Q: The target is a putative pre-16S rRNA nuclease from a Clostridiales bacterium, and the binder is a nanobody; residues are numbered straight along each chain.

Target: MQYFRKMGIDYGKARMGVAFSDLSCTIASADHIYKTQTEEKDLQYFKSLIAQKSVNLVVFGLPLNADGTVCEMTEVVQSFANKLKDFANVEVAFQDERYTSFEAEEYLKEAGIKWEKRKELLDKVSAQIILQNYLDEHPKQ
Starting nanobody: QVQLVESGGGLVQVGGSLRLSCVVSGSRSGITGMGWYRQAPGKRREMVADIILNDNIIYAGSVKGRFTISRDNAKKTSYLQMNNVKPEDTGVYYCRLFLSRIYWGQGTQVTVSS

Modelled complex:
Amino acid sequence: MQYFRKMGIDYGKARMGVAFSDLSCTIASADHIYKTQTEEKDLQYFKSLIAQKSVNLVVFGLPLNADGTVCEMTEVVQSFANKLKDFANVEVAFQDERYTSFEAEEYLKEAGIKWEKRKELLDKVSAQIILQNYLDEHPKQ
Amino acid sequence: QVQLVESGGGLVQVGGSLRLSCVVSGSRSGITGMGWYRQAPGKRREMVADIILNDNIIYAGSVKGRFTISRDNAKKTSYLQMNNVKPEDTGVYYCRLFLSRIYWGQGTQVTVSS
Repeated sequence: MQYFRKMGIDYGKARMGVAFSDLSCTIASADHIYKTQTEEKDLQYFKSLIAQKSVNLVVFGLPLNADGTVCEMTEVVQSFANKLKDFANVEVAFQDERYTSFEAEEYLKEAGIKWEKRKELLDKVSAQIILQNYLDEHPKQ
Repeated sequence: QVQLVESGGGLVQVGGSLRLSCVVSGSRSGITGMGWYRQAPGKRREMVADIILNDNIIYAGSVKGRFTISRDNAKKTSYLQMNNVKPEDTGVYYCRLFLSRIYWGQGTQVTVSS
């Protein structure tokens, strides 16, 4: 029986947070921060990572205005996701991320992590939240 | 629905030990981001021990070396081993789970008597 992981991406122009699911696709775990480079380098990087981790679905956080309408970053993320879908031959999905920064910040604050270290972790925590929300809303059975 | 149930609290003498357990139900499998927090009377809830993003274990300075957090993913359970307890460890102990949001248990009372 072949097993696949899901990947979560908190897309950013400077940095991207990356999370992976377990093989049962029930728990998301933050993995690392990737420093954004050129689009060509970014696509190649993720194509290689997708193959290495046996990923069959990449879930992108979808940045929206507070009222749920699209913003300029919405189109940026959708454009990159569609290019990755074709380039890496992988499925992509989107997850509303309007609350991820608040949840990430509250989690780290409650643990007593200082502002400087929180800044380093936020993208990772956000990527985990994005992926975990997706997994919870789309159970395998 | 995700629910957290703490157990193992009670009365313990200064210098003694207790082991707290927190069982997670309603989650499909596995757990991540488990922590233990406590609230003394008249005080704010404070972190005791936390496993951040399954990577790093952090302890409050007041319990470092005396308390140990651990977990058993197969049993969906987090543990807090409390050794060499002091009067200032008295309070209600809550487990915390982080998946996409924070979940709290109902709390278990620990009372340290001399």

The structures are computed, and each effect is a model's score for the predicted interface, with no experiment behind it. Take the starting nanobody as the template. What does Ile52Gly + Phe98Asp do, with one mutation in CDR2 and the other in CDR3?

A: The pair is predicted to diminish binding severely. In the template, Ile52 lies against the target's Tyr107 and Ile113, while Phe98 covers Tyr107, Val125 and Ile129. The variant has no reliable modelled placement, so its new contacts can't be read. A likely reason is that glycine and a charged aspartate both give up greasy contact with a largely nonpolar surface. The template stays as it is.

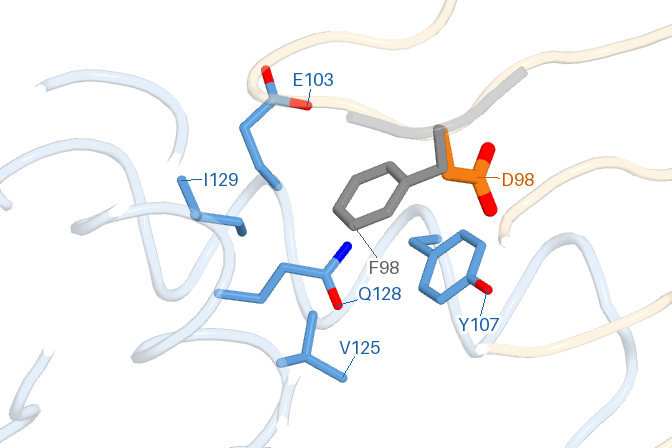
Phe98Asp laid onto the earlier design's pose, with the old side chain in gray, the new one in orange and target residues including Tyr107, Val125 and Ile129 in blue. Only one of the repeated predictions is pictured each time, with dashes for its possible hydrogen bonds; the text follows the consensus of the predictions, so the two can differ.

Q: Next, Gly30Ala + Ile52Val + Asn54Lys. The first is in CDR1, the other two in CDR2.

A: Predicted affinity falls steeply. Ile52 is the main contact of the three; Gly30 only grazes the target's Ile27, and Asn54 its Ser29. Once more the model settles on no dependable pose. Valine is shorter than isoleucine and may fill the space by Tyr107 and Ile113 less well, but the three mutations can't be separated. The template is unchanged.

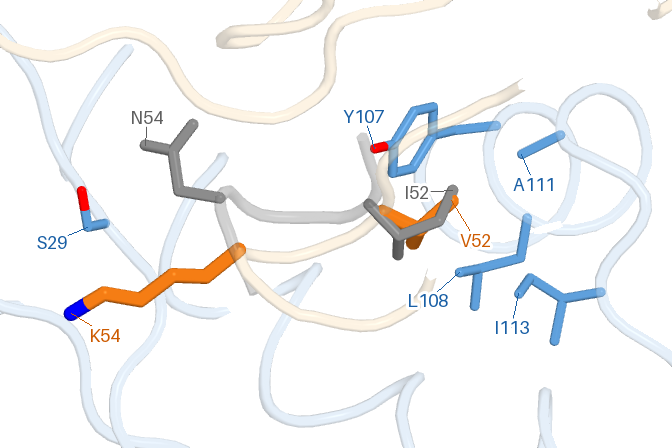
Ile52Val and Asn54Lys beside target residues Ser29, Tyr107, Leu108, Ala111 and Ile113.

Q: What about Gly30Phe + Phe98Val, which puts a large ring in CDR1 and takes one out of CDR3?

A: The modelled interaction gets much weaker, and the template is kept. Phe98 spans the target's Tyr107, Val125 and Ile129, whereas Gly30 has only a glancing contact with Ile27. The binding mode can't be trusted in the variant, so what Phe30 would touch is unknown. One plausible cause is that valine is too short to cover what Phe98 covered.

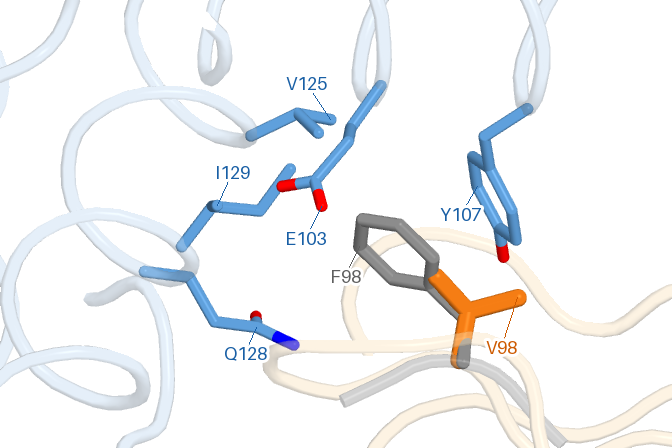
Phe98Val beside target residues Glu103, Tyr107, Val125, Gln128 and Ile129.

Q: Now two CDR3 mutations, Ser100Pro + Ile102Phe.

A: This variant is predicted to bind less well than the template, though the drop is not among the steep ones. Ser100 touches the target's Ile129 and Gln132 and hydrogen-bonds to Asn133; Pro100 keeps only Ile129. Phe102 still lies on Tyr107 but loses Glu106. Nearby, Tyr37 loses its contacts with Glu110 and Ala111, while Asp50 gains a hydrogen bond to Tyr107. Part of the loss may come from proline's side chain, which can't form the hydrogen bond serine made. The template carries on unaltered.

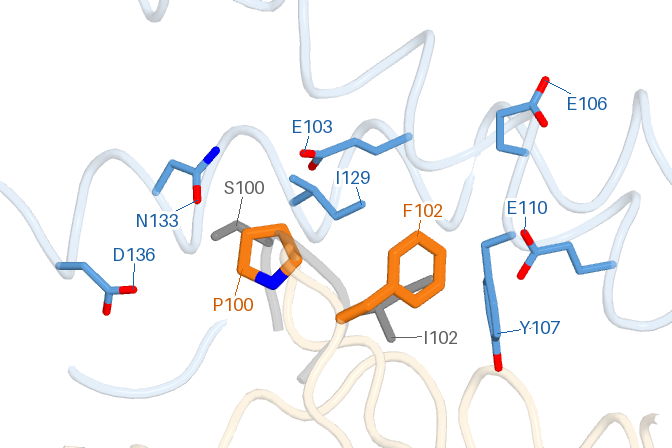
Ser100Pro and Ile102Phe beside target residues including Glu106, Tyr107, Ile129 and Asn133.

Q: Ser29Pro + Leu53Val, then: one mutation in CDR1, one in CDR2.

A: A severe loss of binding is predicted. Ser29 merely brushes the target's Ile27, but Leu53 lies against Tyr107 and Val125, and its backbone hydrogen-bonds to Tyr107. The variant's pose is too uncertain to interpret. Valine's smaller side chain may cover less of that patch, though proline's effect on the CDR1 loop can't be excluded. The template remains in place.

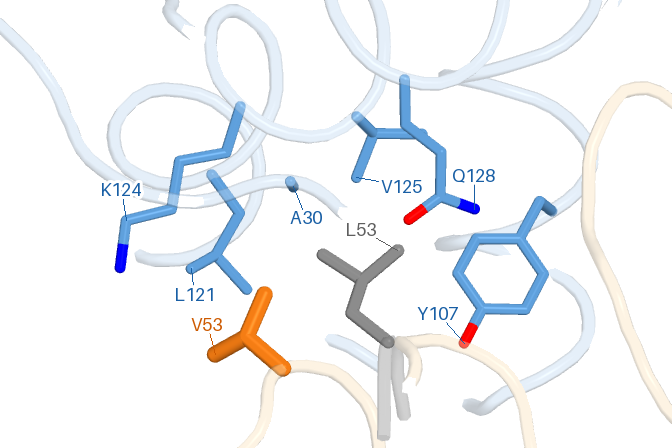
Leu53Val beside target residues including Ala30, Tyr107, Lys124 and Val125.

Q: Consider Gly33Ala + Asn56Tyr. Gly33, in CDR1, sits at the edge of the target's Tyr107; Asn56, in CDR2, has no steady contact.

A: Together they are predicted to boost binding, and both enter the template. Ala33 now rests against Tyr107, and Tyr56 reaches Ile113, Lys117 and Leu121. The surroundings rearrange: Arg28 loses its salt bridge with Asp136, Leu53 leaves Tyr107, and Ser29 picks up a hydrogen bond to Asp136. The gain probably owes something to tyrosine's large aromatic side chain, which adds contact where asparagine had none, but the share due to each mutation is unknown.

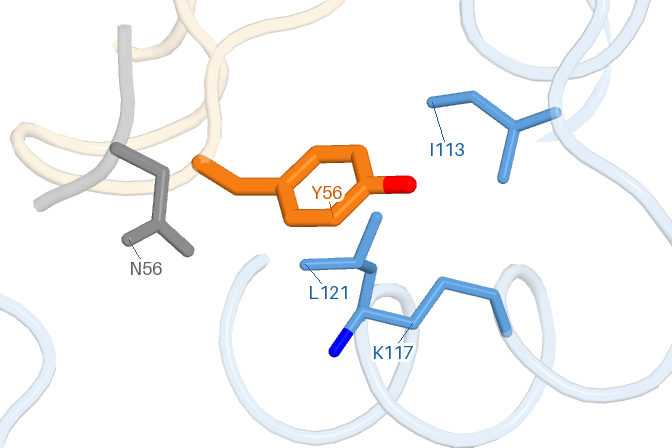
Asn56Tyr beside target residues Ile113, Lys117 and Leu121.

Q: On that template, what happens with Tyr56Gln + Ile102Arg?

A: Predicted affinity drops sharply, and the nanobody docks differently. Gln56 keeps Leu121 but not Ile113 or Lys117. Ile102 had been lying on the target's Tyr107, with its backbone hydrogen-bonded to Glu103; Arg102 ends up against Asp136 and Pro139 instead. Arginine's positive charge may favor the acidic Asp136 over the old site, which would fit the shift. Neither mutation is adopted.

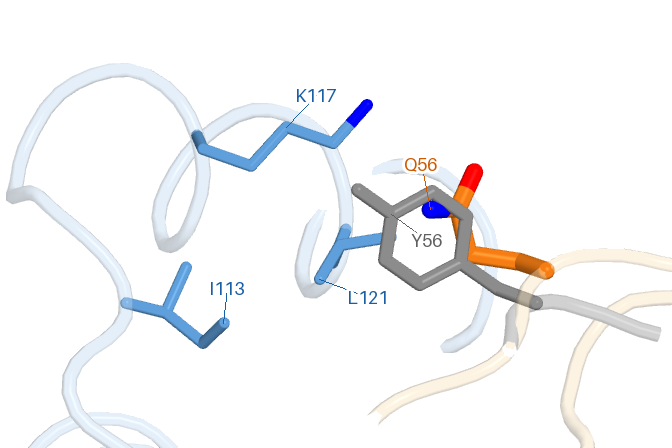
Tyr56Gln beside target residues Ile113, Lys117 and Leu121.

Q: Try Leu53Trp + Tyr56Ile + Phe98Asn, two mutations in CDR2 and one in CDR3.

A: The modelled interaction becomes far weaker, so the template holds. Leu53 now contacts the target's Lys124 and Val125, Tyr56 covers Ile113, Lys117 and Leu121, and Phe98 meets Glu103, Ala104, Tyr107 and Ile129. With all three replaced, no believable pose emerges. Polar asparagine is probably a poor stand-in for phenylalanine beside Ala104 and Ile129, but the other two mutations may matter just as much.

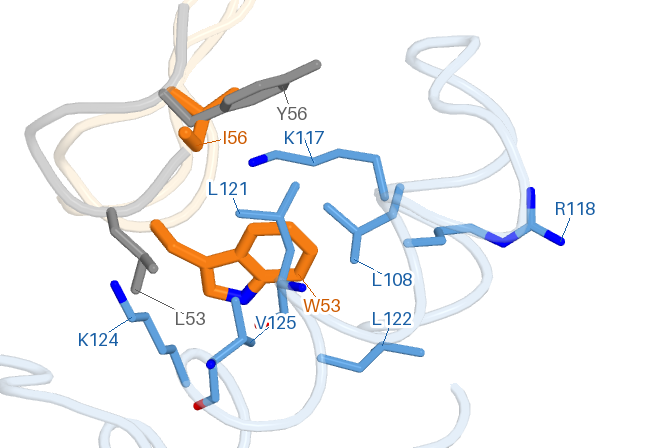
Leu53Trp and Tyr56Ile laid onto the earlier design's pose, beside target residues including Lys117, Leu121, Lys124 and Val125.

Q: Gly30Ala comes back, this time with Arg96Thr in CDR3. Arg96 lies on the target's Tyr107, hydrogen-bonds to its backbone and forms a salt bridge with Glu110.

A: Binding is predicted to stay about level, and the template is not changed. Thr96 barely reaches Tyr107, so the arginine's contacts are largely gone, and Ile102 also loses its backbone hydrogen bond to Glu103. Ala30 keeps the backbone hydrogen bond to Gln132 that Gly30 made and adds side-chain contact there. That small gain may offset some of the loss, but the contacts alone don't explain so even a result.

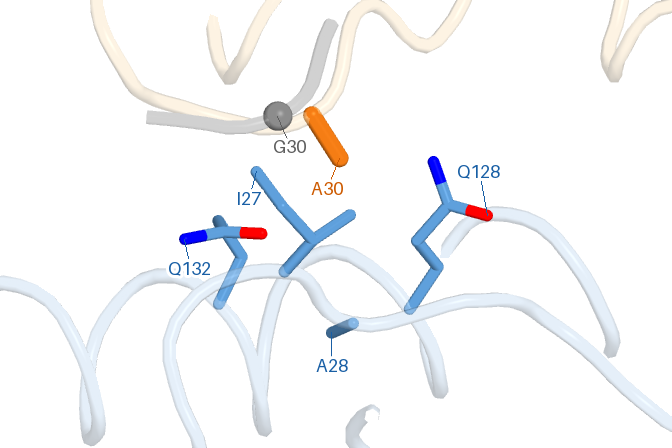
Gly30Ala beside target residues Ile27, Ala28, Gln128 and Gln132.

Q: Next is Ser29Asn + Ile58Val + Phe98Leu, with one mutation in each CDR.

A: This trio is predicted to improve binding and becomes part of the template. Leu98 keeps the target's Ala104, Tyr107 and Ile129 while giving up Glu103. Asn29 retains the hydrogen bond to Asp136, trades Gln132 for Thr26, and Val58 still has only a light touch, now on Ala111. Thr32 gains Ile129. Leucine may suit the spot because it stays greasy without pressing on the acidic Glu103, though no single mutation can claim the gain.

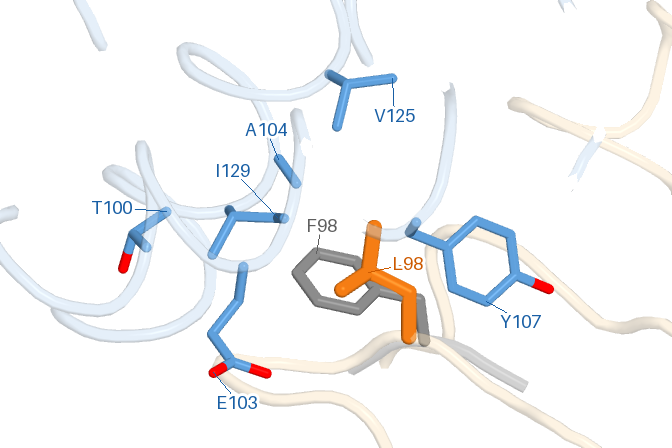
Phe98Leu beside target residues including Glu103, Ala104, Tyr107 and Ile129.

Q: With Leu98 in place, what does Ala33Leu + Leu98Val do?

A: It is predicted to weaken binding drastically. Ala33 sits against the target's Tyr107, and Leu98 against Ala104, Tyr107 and Ile129. No trustworthy arrangement survives in the model, so the new contacts are unknown. Leu33 may be too bulky for a place where alanine fits, while Val98 is shorter than the leucine it replaces; either could be at fault. The template keeps Ala33 and Leu98.

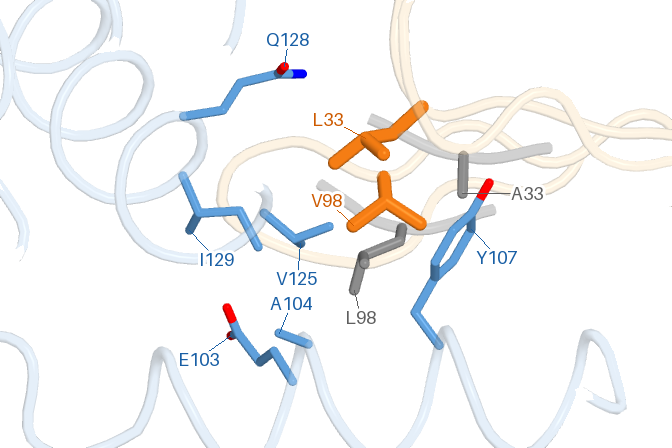
Ala33Leu and Leu98Val beside target residues including Ala104, Tyr107 and Ile129.

Q: Now two CDR1 mutations, Arg28Val + Thr32Ala. Arg28 has a salt bridge with the target's Asp136 and a hydrogen bond to Asn133.

A: Predicted affinity rises, and both mutations are carried forward. That is surprising from the direct contacts: Val28 has no steady partner, and Ala32 keeps Ile129 but loses Val125. The compensation appears elsewhere, as the backbone of Gly30 hydrogen-bonds to Gln128, Ile52 reaches Leu121, and Leu53 meets Ala30. Perhaps smaller, uncharged side chains let CDR1 settle closer, but the contacts don't prove it.

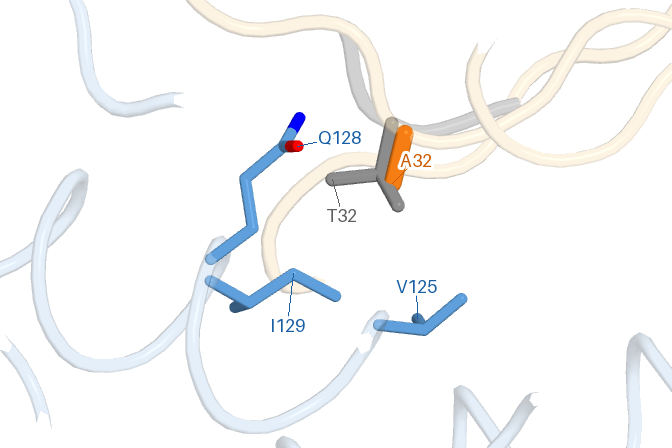
Thr32Ala beside target residues Val125, Gln128 and Ile129.

Q: What of Leu98Tyr + Ser100Asp, both in CDR3? Ser100 has only light contacts, among them the target's Glu103 and Asn133.

A: A large loss of binding is predicted, even though Tyr98 looks well connected: it touches Glu103, Ala104, Tyr107, Val125 and Ile129 and hydrogen-bonds to the backbone of Thr100. Asp100, by contrast, has no steady contact, and Ala32 comes away from Ile129. A negative charge introduced near Glu103 would be expected to repel, which may be part of the answer. The template is left alone.

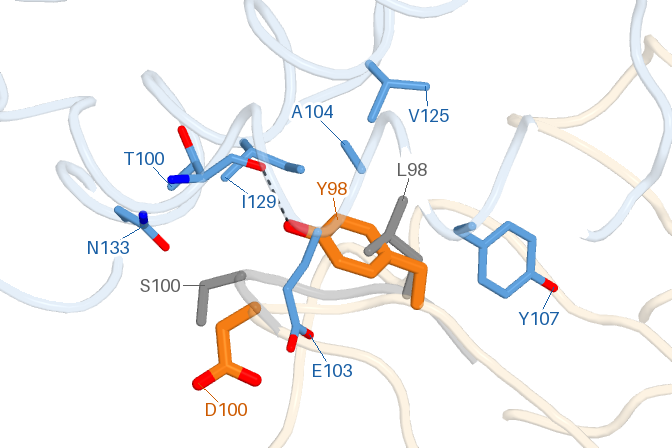
Leu98Tyr and Ser100Asp beside target residues including Thr100, Glu103, Tyr107 and Asn133.

Q: And Asp50Leu + Ile102Asn? Asp50, in CDR2, hydrogen-bonds to the target's Tyr107 and also touches Ala111.

A: The modelled interaction weakens greatly, and the pose shifts. Leu50 only skims Ala111. Asn102 stays on Tyr107 and hydrogen-bonds to it, but the backbone bond to Glu103 is gone, as are Ala33's contact with Tyr107 and Gly30's bond to Gln128. Leucine can't replace the hydrogen bond from Asp50, a likely contributor. The template stands.

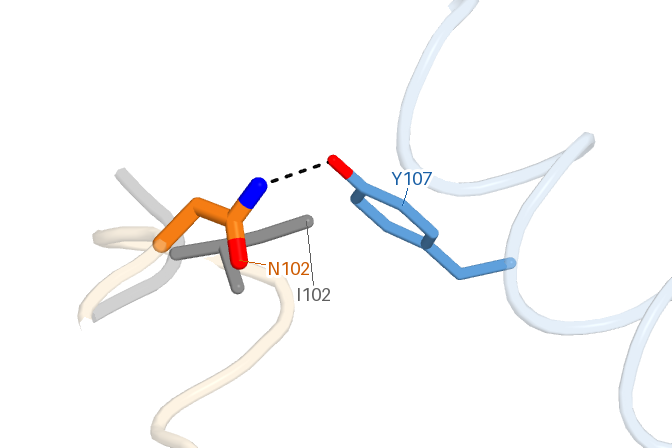
Ile102Asn beside target residue Tyr107, with the old binder laid onto the new pose.

Q: Finally for these loops, Ile52Tyr + Arg96Tyr + Ser100Asp. Ile52 now touches the target's Tyr107, Leu108, Ile113 and Leu121.

A: Binding is predicted to suffer badly, and the nanobody takes up a different pose. Tyr52 keeps Tyr107 and Leu108 but swaps Ile113 and Leu121 for Ala111. Tyr96 has no steady contact, and Asp100 grazes Leu121, Lys124 and Val125. Tyrosine can't supply the positive charge that Arg96 offers Glu110, though that can't account for the whole change. None of the three is kept.

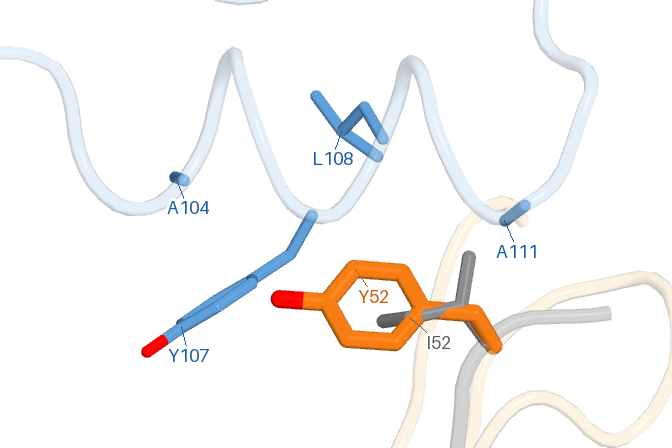
Ile52Tyr beside target residues Ala104, Tyr107, Leu108 and Ala111, with the old binder laid onto the new pose.

Q: Which design is best overall, then?

A: The template that took in Arg28Val + Thr32Ala, on top of the two earlier improvements. It is predicted to bind far better than the starting nanobody, with a confident modelled interface.

Best design: QVQLVESGGGLVQVGGSLRLSCVVSGSVNGIAAMGWYRQAPGKRREMVADIILNDYIVYAGSVKGRFTISRDNAKKTSYLQMNNVKPEDTGVYYCRLLLSRIYWGQGTQVTVSS

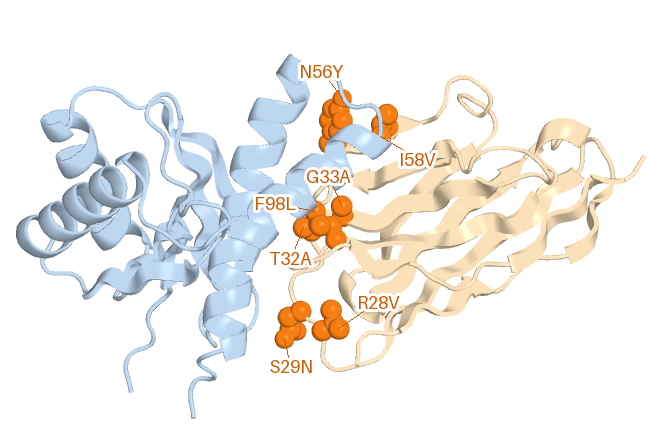
The whole final complex, with the target in pale blue, the binder in pale orange and the side chains that differ from the start as orange spheres.

Q: What does this target want from a binder?

A: The predictions favor a greasy core around the target's Tyr107, edged with a few polar contacts. Position 98 wants a midsized nonpolar side chain: Leu is in the best design and Phe served before it, while variants with Asp, Asn, Val or Tyr there all fell far behind. Ile52, Leu53 and Ile102 are best left alone, since every variant that changed them lost ground. Tyr56 is favored for reaching Ile113, Lys117 and Leu121, and Ala33 for its small size beside Tyr107.

Asp50 appears useful for its hydrogen bond to Tyr107. Arg96 pairs with Glu110, yet Thr96 alongside Ala30 cost nothing, so it looks helpful rather than essential. In CDR1, the salt bridge from Arg28 seems dispensable, as Val28 with Ala32 did better.

The things to avoid are polar or charged groups at 98 and 102, proline or aspartate at 100, and bulk at 33. These mutations were always tested in company, so each lesson is a lean, not a proof.